# Editing a minibinder against the protease Prp

The starting design is a 76-residue minibinder that lays two helices against Prp, a ribosomal processing cysteine protease from Bacillaceae.

Target sequence: MIQVVFERNDNNSIHTFTMSGHAEAAERGKDLVCAGASAVSFGAVNAIAEICDVRLDVEMKGEGGFLRCRVPEKLKLDTYEKVQILLEGLFYSLKTLEEQYGQFIRITNN

Starting design: QSRKELGKQFAKELKDFGKEFPEEAGKNPKDKALAKFIIDDAKAFFRHQAENYDPEFGEEQLDFLEDLEKRILNFN

Co-folded model of the target and the binder:
Amino acid sequence: MIQVVFERNDNNSIHTFTMSGHAEAAERGKDLVCAGASAVSFGAVNAIAEICDVRLDVEMKGEGGFLRCRVPEKLKLDTYEKVQILLEGLFYSLKTLEEQYGQFIRITNN
Amino acid sequence: QSRKELGKQFAKELKDFGKEFPEEAGKNPKDKALAKFIIDDAKAFFRHQAENYDPEFGEEQLDFLEDLEKRILNFN
Repeated sequence: MIQVVFERNDNNSIHTFTMSGHAEAAERGKDLVCAGASAVSFGAVNAIAEICDVRLDVEMKGEGGFLRCRVPEKLKLDTYEKVQILLEGLFYSLKTLEEQYGQFIRITNN
Repeated sequence: QSRKELGKQFAKELKDFGKEFPEEAGKNPKDKALAKFIIDDAKAFFRHQAENYDPEFGEEQLDFLEDLEKRILNFN
């Protein structure tokens, strides 16, 4: 099962998202859902870079199966707010995917 | 750097998806709609990659995606 965890500050802003389990052994239909989750997640990383001029701190492991993206500290307030809008866009895109393919993907808030 | 590694990861996932999808999931309208979204999003991603980070790798992925699109979306 693909897991995506959004870690939030006390004010509900997102500081980190972590996607894992997307490189595990193929199950019928999982490769489609894995590609979909990666499409929206990697798209969000690029959109934040192009629109906000912000490089998320990206951590990846080995043969894949782990992606963690962290919002840098000390962003200007207006830039931070734009990053949050794009990250919330990602969250709701993944929730839509979970609604259709919940047997393959799970989205949680911490 | 990490942006090149992100592109390599995505390319691998797209190739795995492309091996499975064209023959079986093309019959399910929901799965076909998701596949079209993935292909369109991946094209935008690798256009950006080709322009900003790795022109040769980005163009290679765009060529693959156009072939994959023809197999999945134009099978009618």

From the binder's first helix, L6, F10 and F17 rest on a stretch running from target L32 to F42, while E13 hydrogen bonds to target S38. From the second, L34, F37, I38 and F45 add nonpolar contacts, and binder D31 and H48 hydrogen bond to target Y101 and E50, respectively.

The structures and all effects on binding are computed, not measured. Each design is compared with its parent, the best design so far.

## D41T

What happens when an aspartate in the second helix becomes threonine? The design is predicted to bind more tightly. Both side chains lie against target A39, but threonine offers a methyl group and no charge, which probably suits that nonpolar spot better. D41T is carried forward.

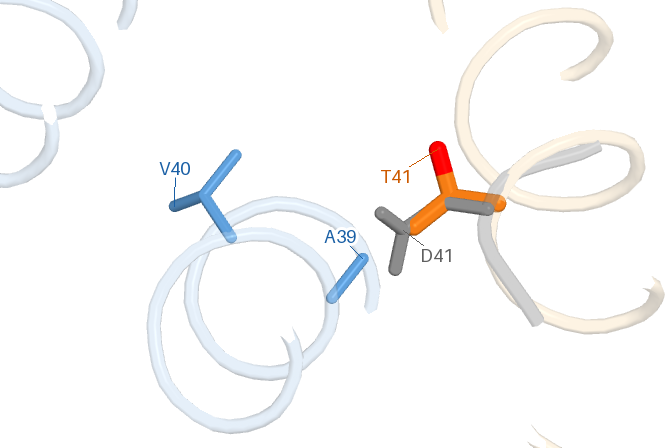
D41T beside target A39 and V40, with the old side chain gray, the new one orange and target residues blue. These views use one predicted model apiece and draw its polar contacts as dashes; only those that persist from model to model count as bonds in the text.

## S2E/K12E

How do two new glutamates in the first helix fare? This design is expected to be a weaker binder. Serine sat against target V58, which E2 only grazes, and position 12 loses its faint contact with target E63. Added negative charge near that glutamate may be unfavorable, though either edit could be responsible.

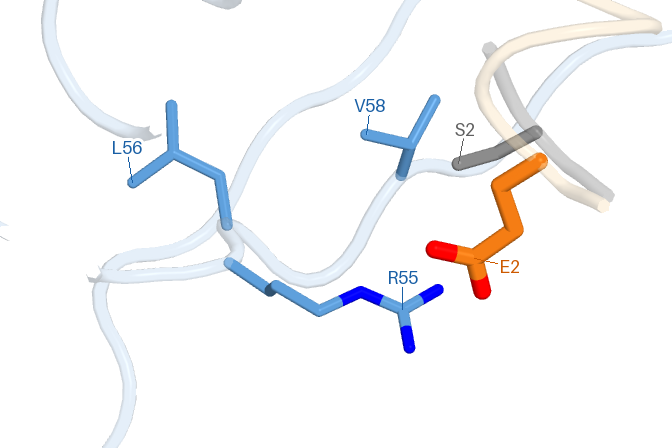
S2E with target R55, L56 and V58.

## F10Y/H48A

What if one ring gains a hydroxyl and another is removed? Weaker binding is predicted. Y10 keeps target S38 and F42 but loses A39, and alanine cannot make histidine's hydrogen bond to target E50. Either loss could matter.

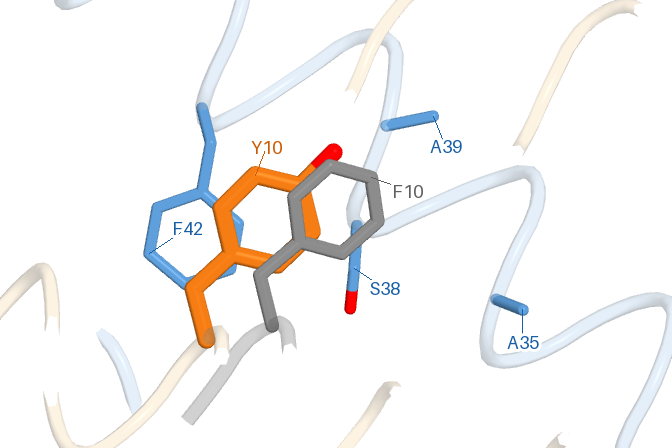
F10Y with target A35, S38, A39 and F42.

## E13L

Can leucine stand in for a glutamate in the first helix? The design is predicted to bind more weakly. E13 lay against target C34 and hydrogen bonded to S38, whereas leucine only brushes them. The site appears to favor a polar group that can meet the serine hydroxyl.

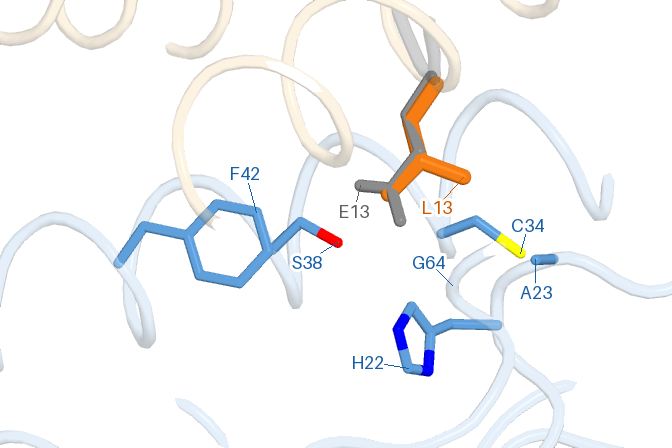
E13L with target H22, C34, S38 and F42.

## F17N/F21Y

What comes of making two phenylalanines more polar? The result is expected to be a far weaker binder. F17 covered target D31, L32 and A35, and F21, in the following loop, also touched L32. Losing nonpolar cover there is a plausible cause, but the new complex is too uncertain to interpret.

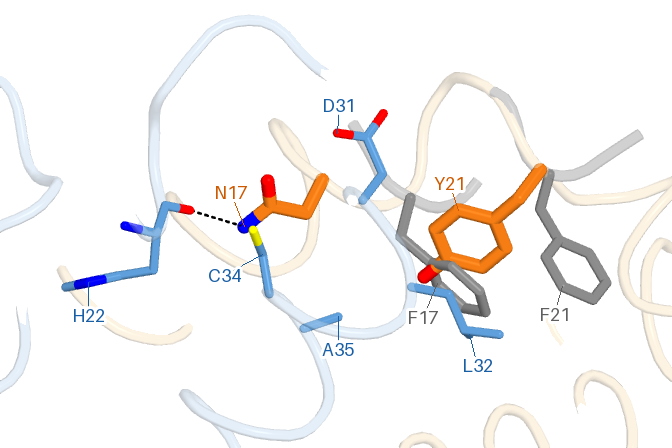
F17N/F21Y with target D31, L32 and A35.

## F17W

Does a larger ring at position 17 make a difference? Predicted binding is about the same. Tryptophan keeps target D31 and L32 but gives up A35, and binder F21 slips off L32. The extra bulk seems tolerated without adding anything, so the parent stays.

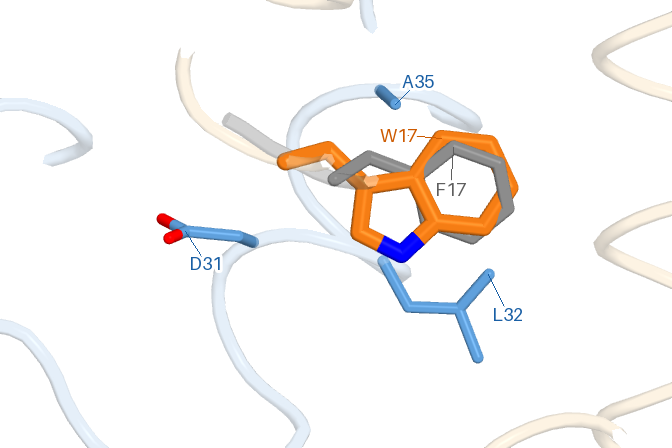
F17W with target D31, L32 and A35.

## L6M/H48S

What about methionine in the first helix and serine in the second? Little change in binding is expected. M6 meets target F42, V45 and M60 just as leucine did. S48 loses the hydrogen bond to target E50, so that bond may be dispensable, unless methionine offsets its loss. Neither edit is kept.

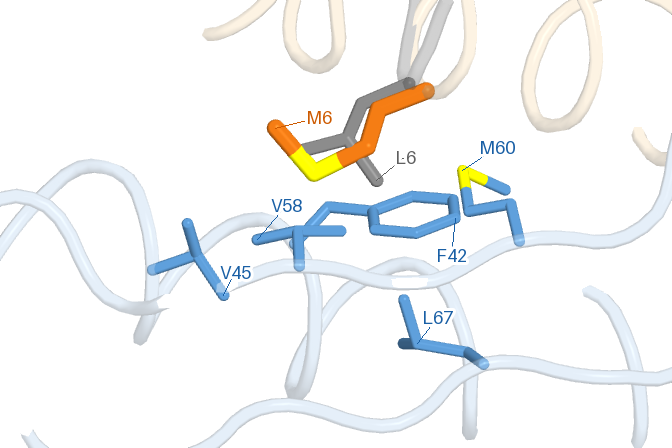
L6M with target F42, V45 and M60.

## D31F

How does the binder respond when its D31 turns aromatic? It is predicted to bind much more weakly. Phenylalanine touches target L32 and Y101 but cannot accept the tyrosine's hydrogen bond as aspartate did. Nonpolar contact appears a poor substitute here.

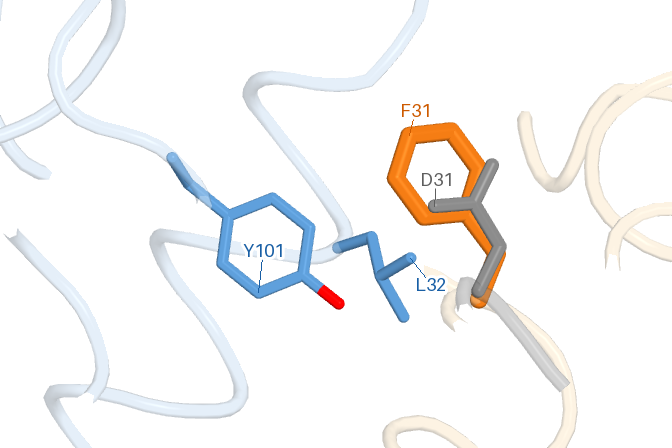
Binder D31F with target L32 and Y101.

## D16Q

Does neutralizing an aspartate in the first helix matter? The design is expected to bind about as well as its parent. Q16 settles against target D31, which aspartate hardly reached, while binder F45 loses target N46. These shifts bring no clear gain, and the edit is dropped.

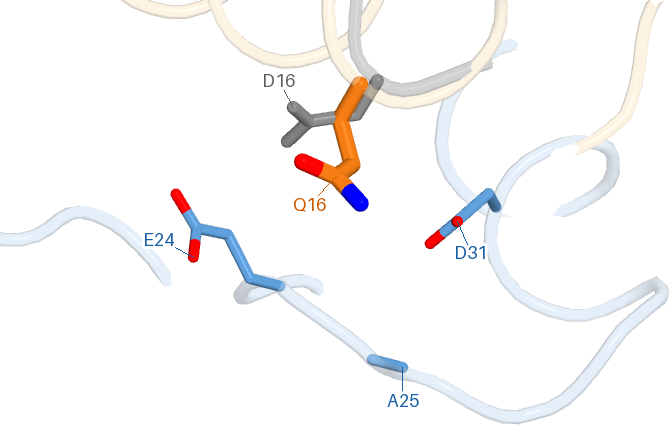
D16Q with target E24, A25 and D31.

## L6F/E13R

What follows from a ring at position 6 and a charge reversal at 13? A much weaker binder is predicted. F6 trades target F42 for V58, and R13 leaves C34 and S38 to hydrogen bond with the backbone of target E63. Losing S38 echoes E13L, although the ring may share the blame.

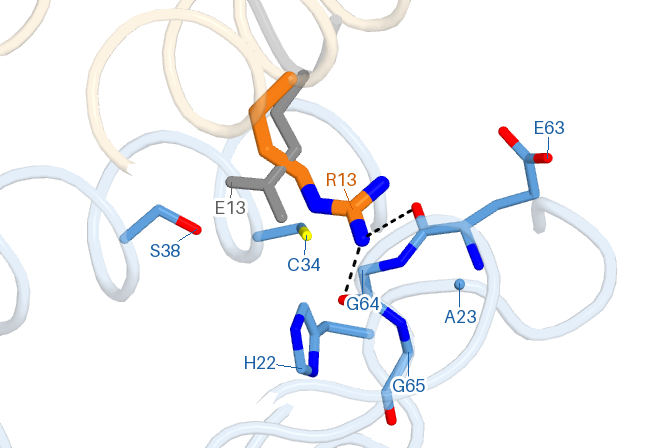
E13R with target C34, S38 and E63.

## D31E/L34K

Can the second helix take a longer acid and a lysine? This design is predicted to bind far more weakly, and its placement on the target is unreliable. In the parent, L34 nestles among target L32, L97 and Y101, where a charge would probably be costly. Lengthening binder D31 could also upset its hydrogen bond to Y101.

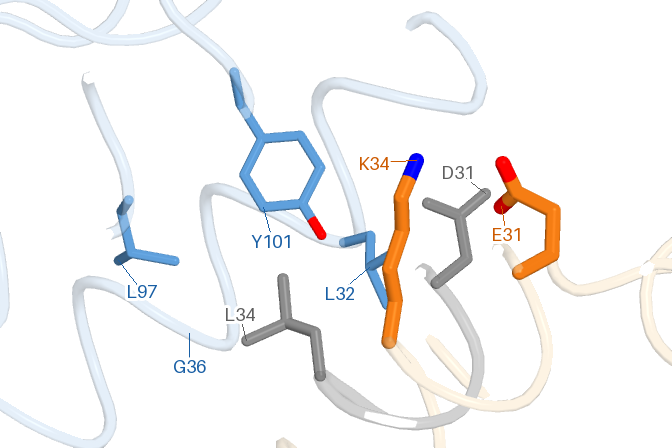
Binder D31E/L34K with target L32, L97 and Y101.

## D31Q

Will a neutral amide serve in place of binder D31? It is expected to make a weaker binder. Glutamine stays against target L32 but, like phenylalanine, makes no hydrogen bond to Y101. Polarity alone seems insufficient, and aspartate's length or charge probably matters.

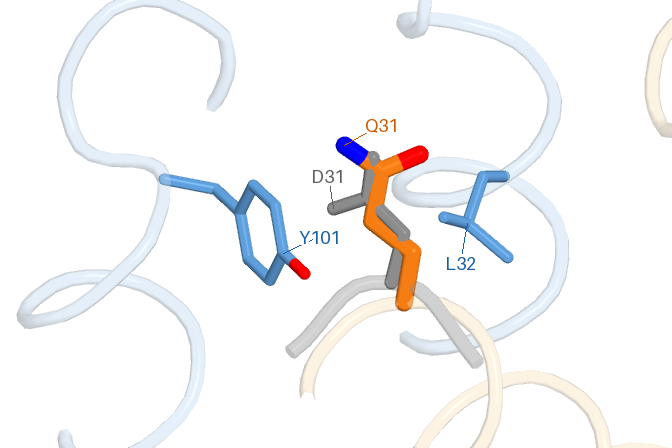
Binder D31Q with target L32 and Y101.

## L6M/F17M

What do two methionines in the first helix do? Together they are predicted to bind Prp more tightly. M6 keeps target F42 and V45 but loses M60, and M17 keeps target L32 and A35 while leaving D31. Flexible nonpolar chains may fit these patches more comfortably, though the contacts show no obvious gain. Neither edit is tested alone, and both enter the parent.

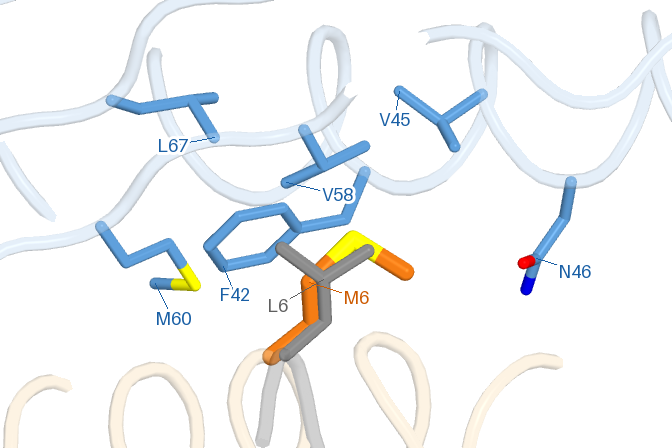
L6M with target F42, V45 and M60.

## S2A/E5L

Does a less polar start to the first helix change anything? Predicted binding holds level. A2 touches target V58 as serine did, and L5 rests on target M60, which glutamate only skimmed. Extra contact at this edge seems to count for little, and the parent stands.

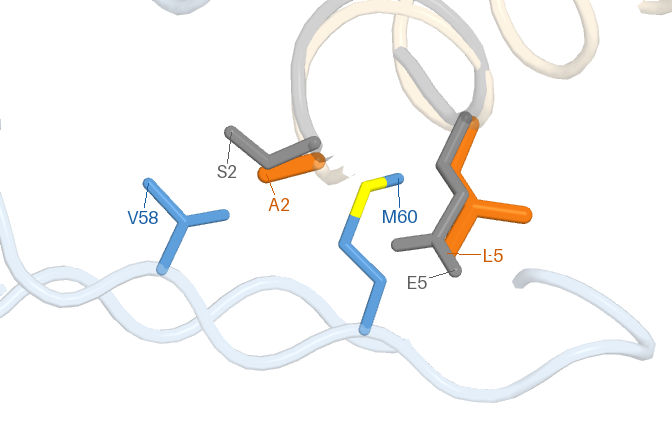
S2A/E5L with target V58 and M60.

## I38V

What if position 38 is shortened by one carbon? No real change in binding is expected. Valine keeps target A35 but no longer reaches L32 or G36, so this position seems to allow some slack. Isoleucine remains in the parent.

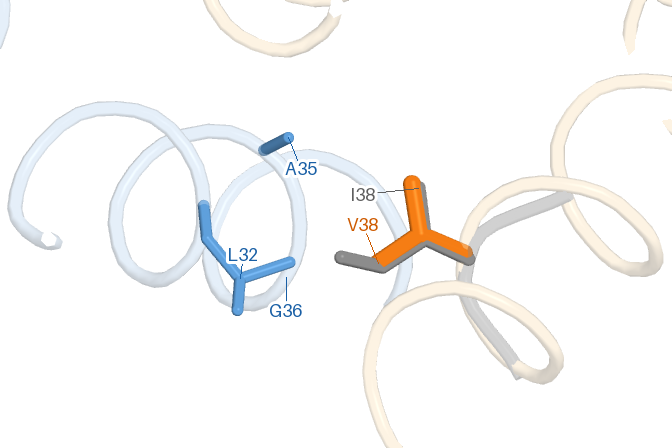
I38V with target L32, A35 and G36.

## M17R

How does a positive charge do at position 17? The design is predicted to bind more weakly. Arginine forms a salt bridge with target D31 and a hydrogen bond to the backbone of target H22, but abandons L32 and A35. As with the asparagine design, losing nonpolar cover may be the cost, and the new polar bonds apparently do not repay it.

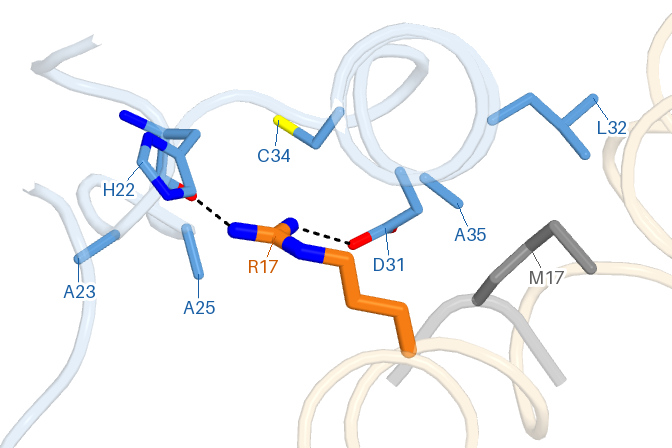
M17R with target H22, D31, L32 and A35.

## F45P

What does proline do within the second helix? The design is expected to be a weaker binder. P45 keeps target F42 but loses N46, and binder H48 loses its hydrogen bond to target E50. Proline is smaller and lacks the backbone NH that helices use, so it may disturb both the packing and the helix.

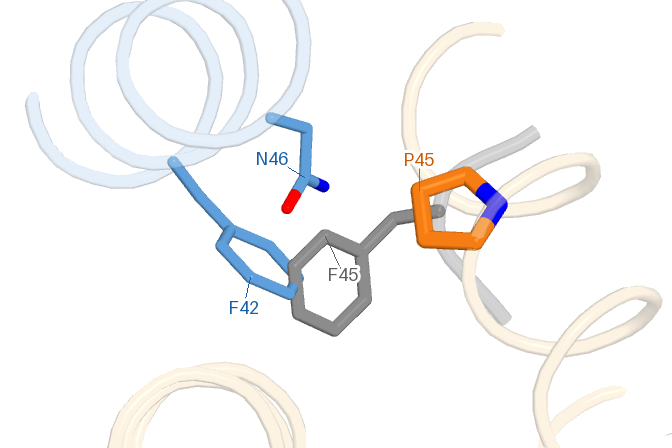
F45P with target F42 and N46.

## E13D/F37V

What happens when a side chain in each helix shrinks? Binding is predicted to weaken. D13 still hydrogen bonds to target S38 but loses H22 and C34, while V37 falls short of target V40, which phenylalanine reached. Reach may matter at either position.

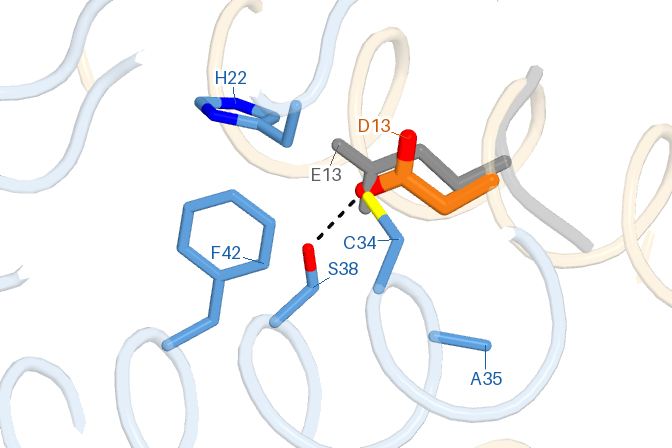
E13D with target H22, C34 and S38.

## G26I

What if a glycine in the loop between the helices becomes isoleucine? This design is expected to be a stronger binder, and the edit is kept. Neither residue has a lasting contact with the target. Nearby, however, binder M17 and E20 now lie against target D31, and E20 hydrogen bonds to its backbone. Isoleucine may restrict the loop and so reposition the end of the first helix.

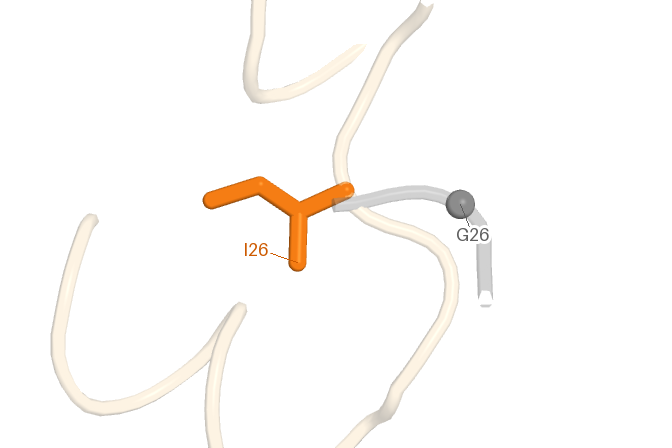
G26I, with no target residue near enough to be drawn.

## What Prp wants from a binder

The best design carries L6M/F17M/G26I/D41T. It is predicted to bind much more tightly than the starting design, with a confidently modelled interface.

Final design: QSRKEMGKQFAKELKDMGKEFPEEAIKNPKDKALAKFIIDTAKAFFRHQAENYDPEFGEEQLDFLEDLEKRILNFN

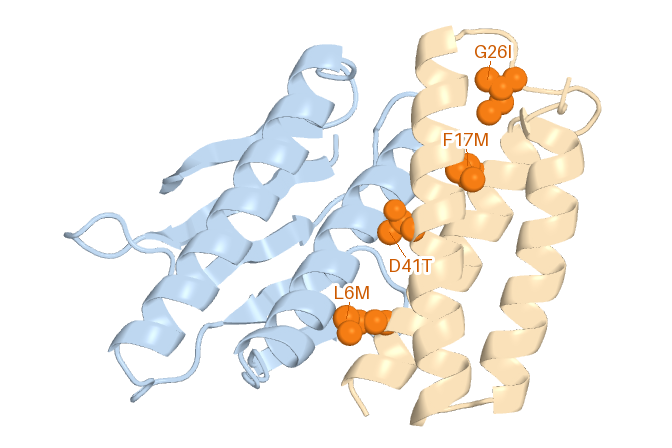
The final complex, with the target pale blue, the binder pale orange and the changed side chains as orange spheres.

The predictions favor a nonpolar core: methionines at binder positions 6 and 17, against target F42 and L32 respectively, and uncharged threonine at 41, over target A39. Binder F10, L34, F37 and F45 complete that core, though only F45 is tested alone. Two polar residues appear worth keeping, E13 for target S38 and binder D31 for target Y101. Away from the target, isoleucine is favored over glycine at loop position 26.

Binder positions 16 and 38 tolerate the modest changes tried, as do 2 and 5 when made nonpolar together. The predictions argue against replacing E13 or binder D31, putting polar or charged side chains at 17, and placing proline at 45. A charge at 34 is also suspect, though it is seen only alongside another edit.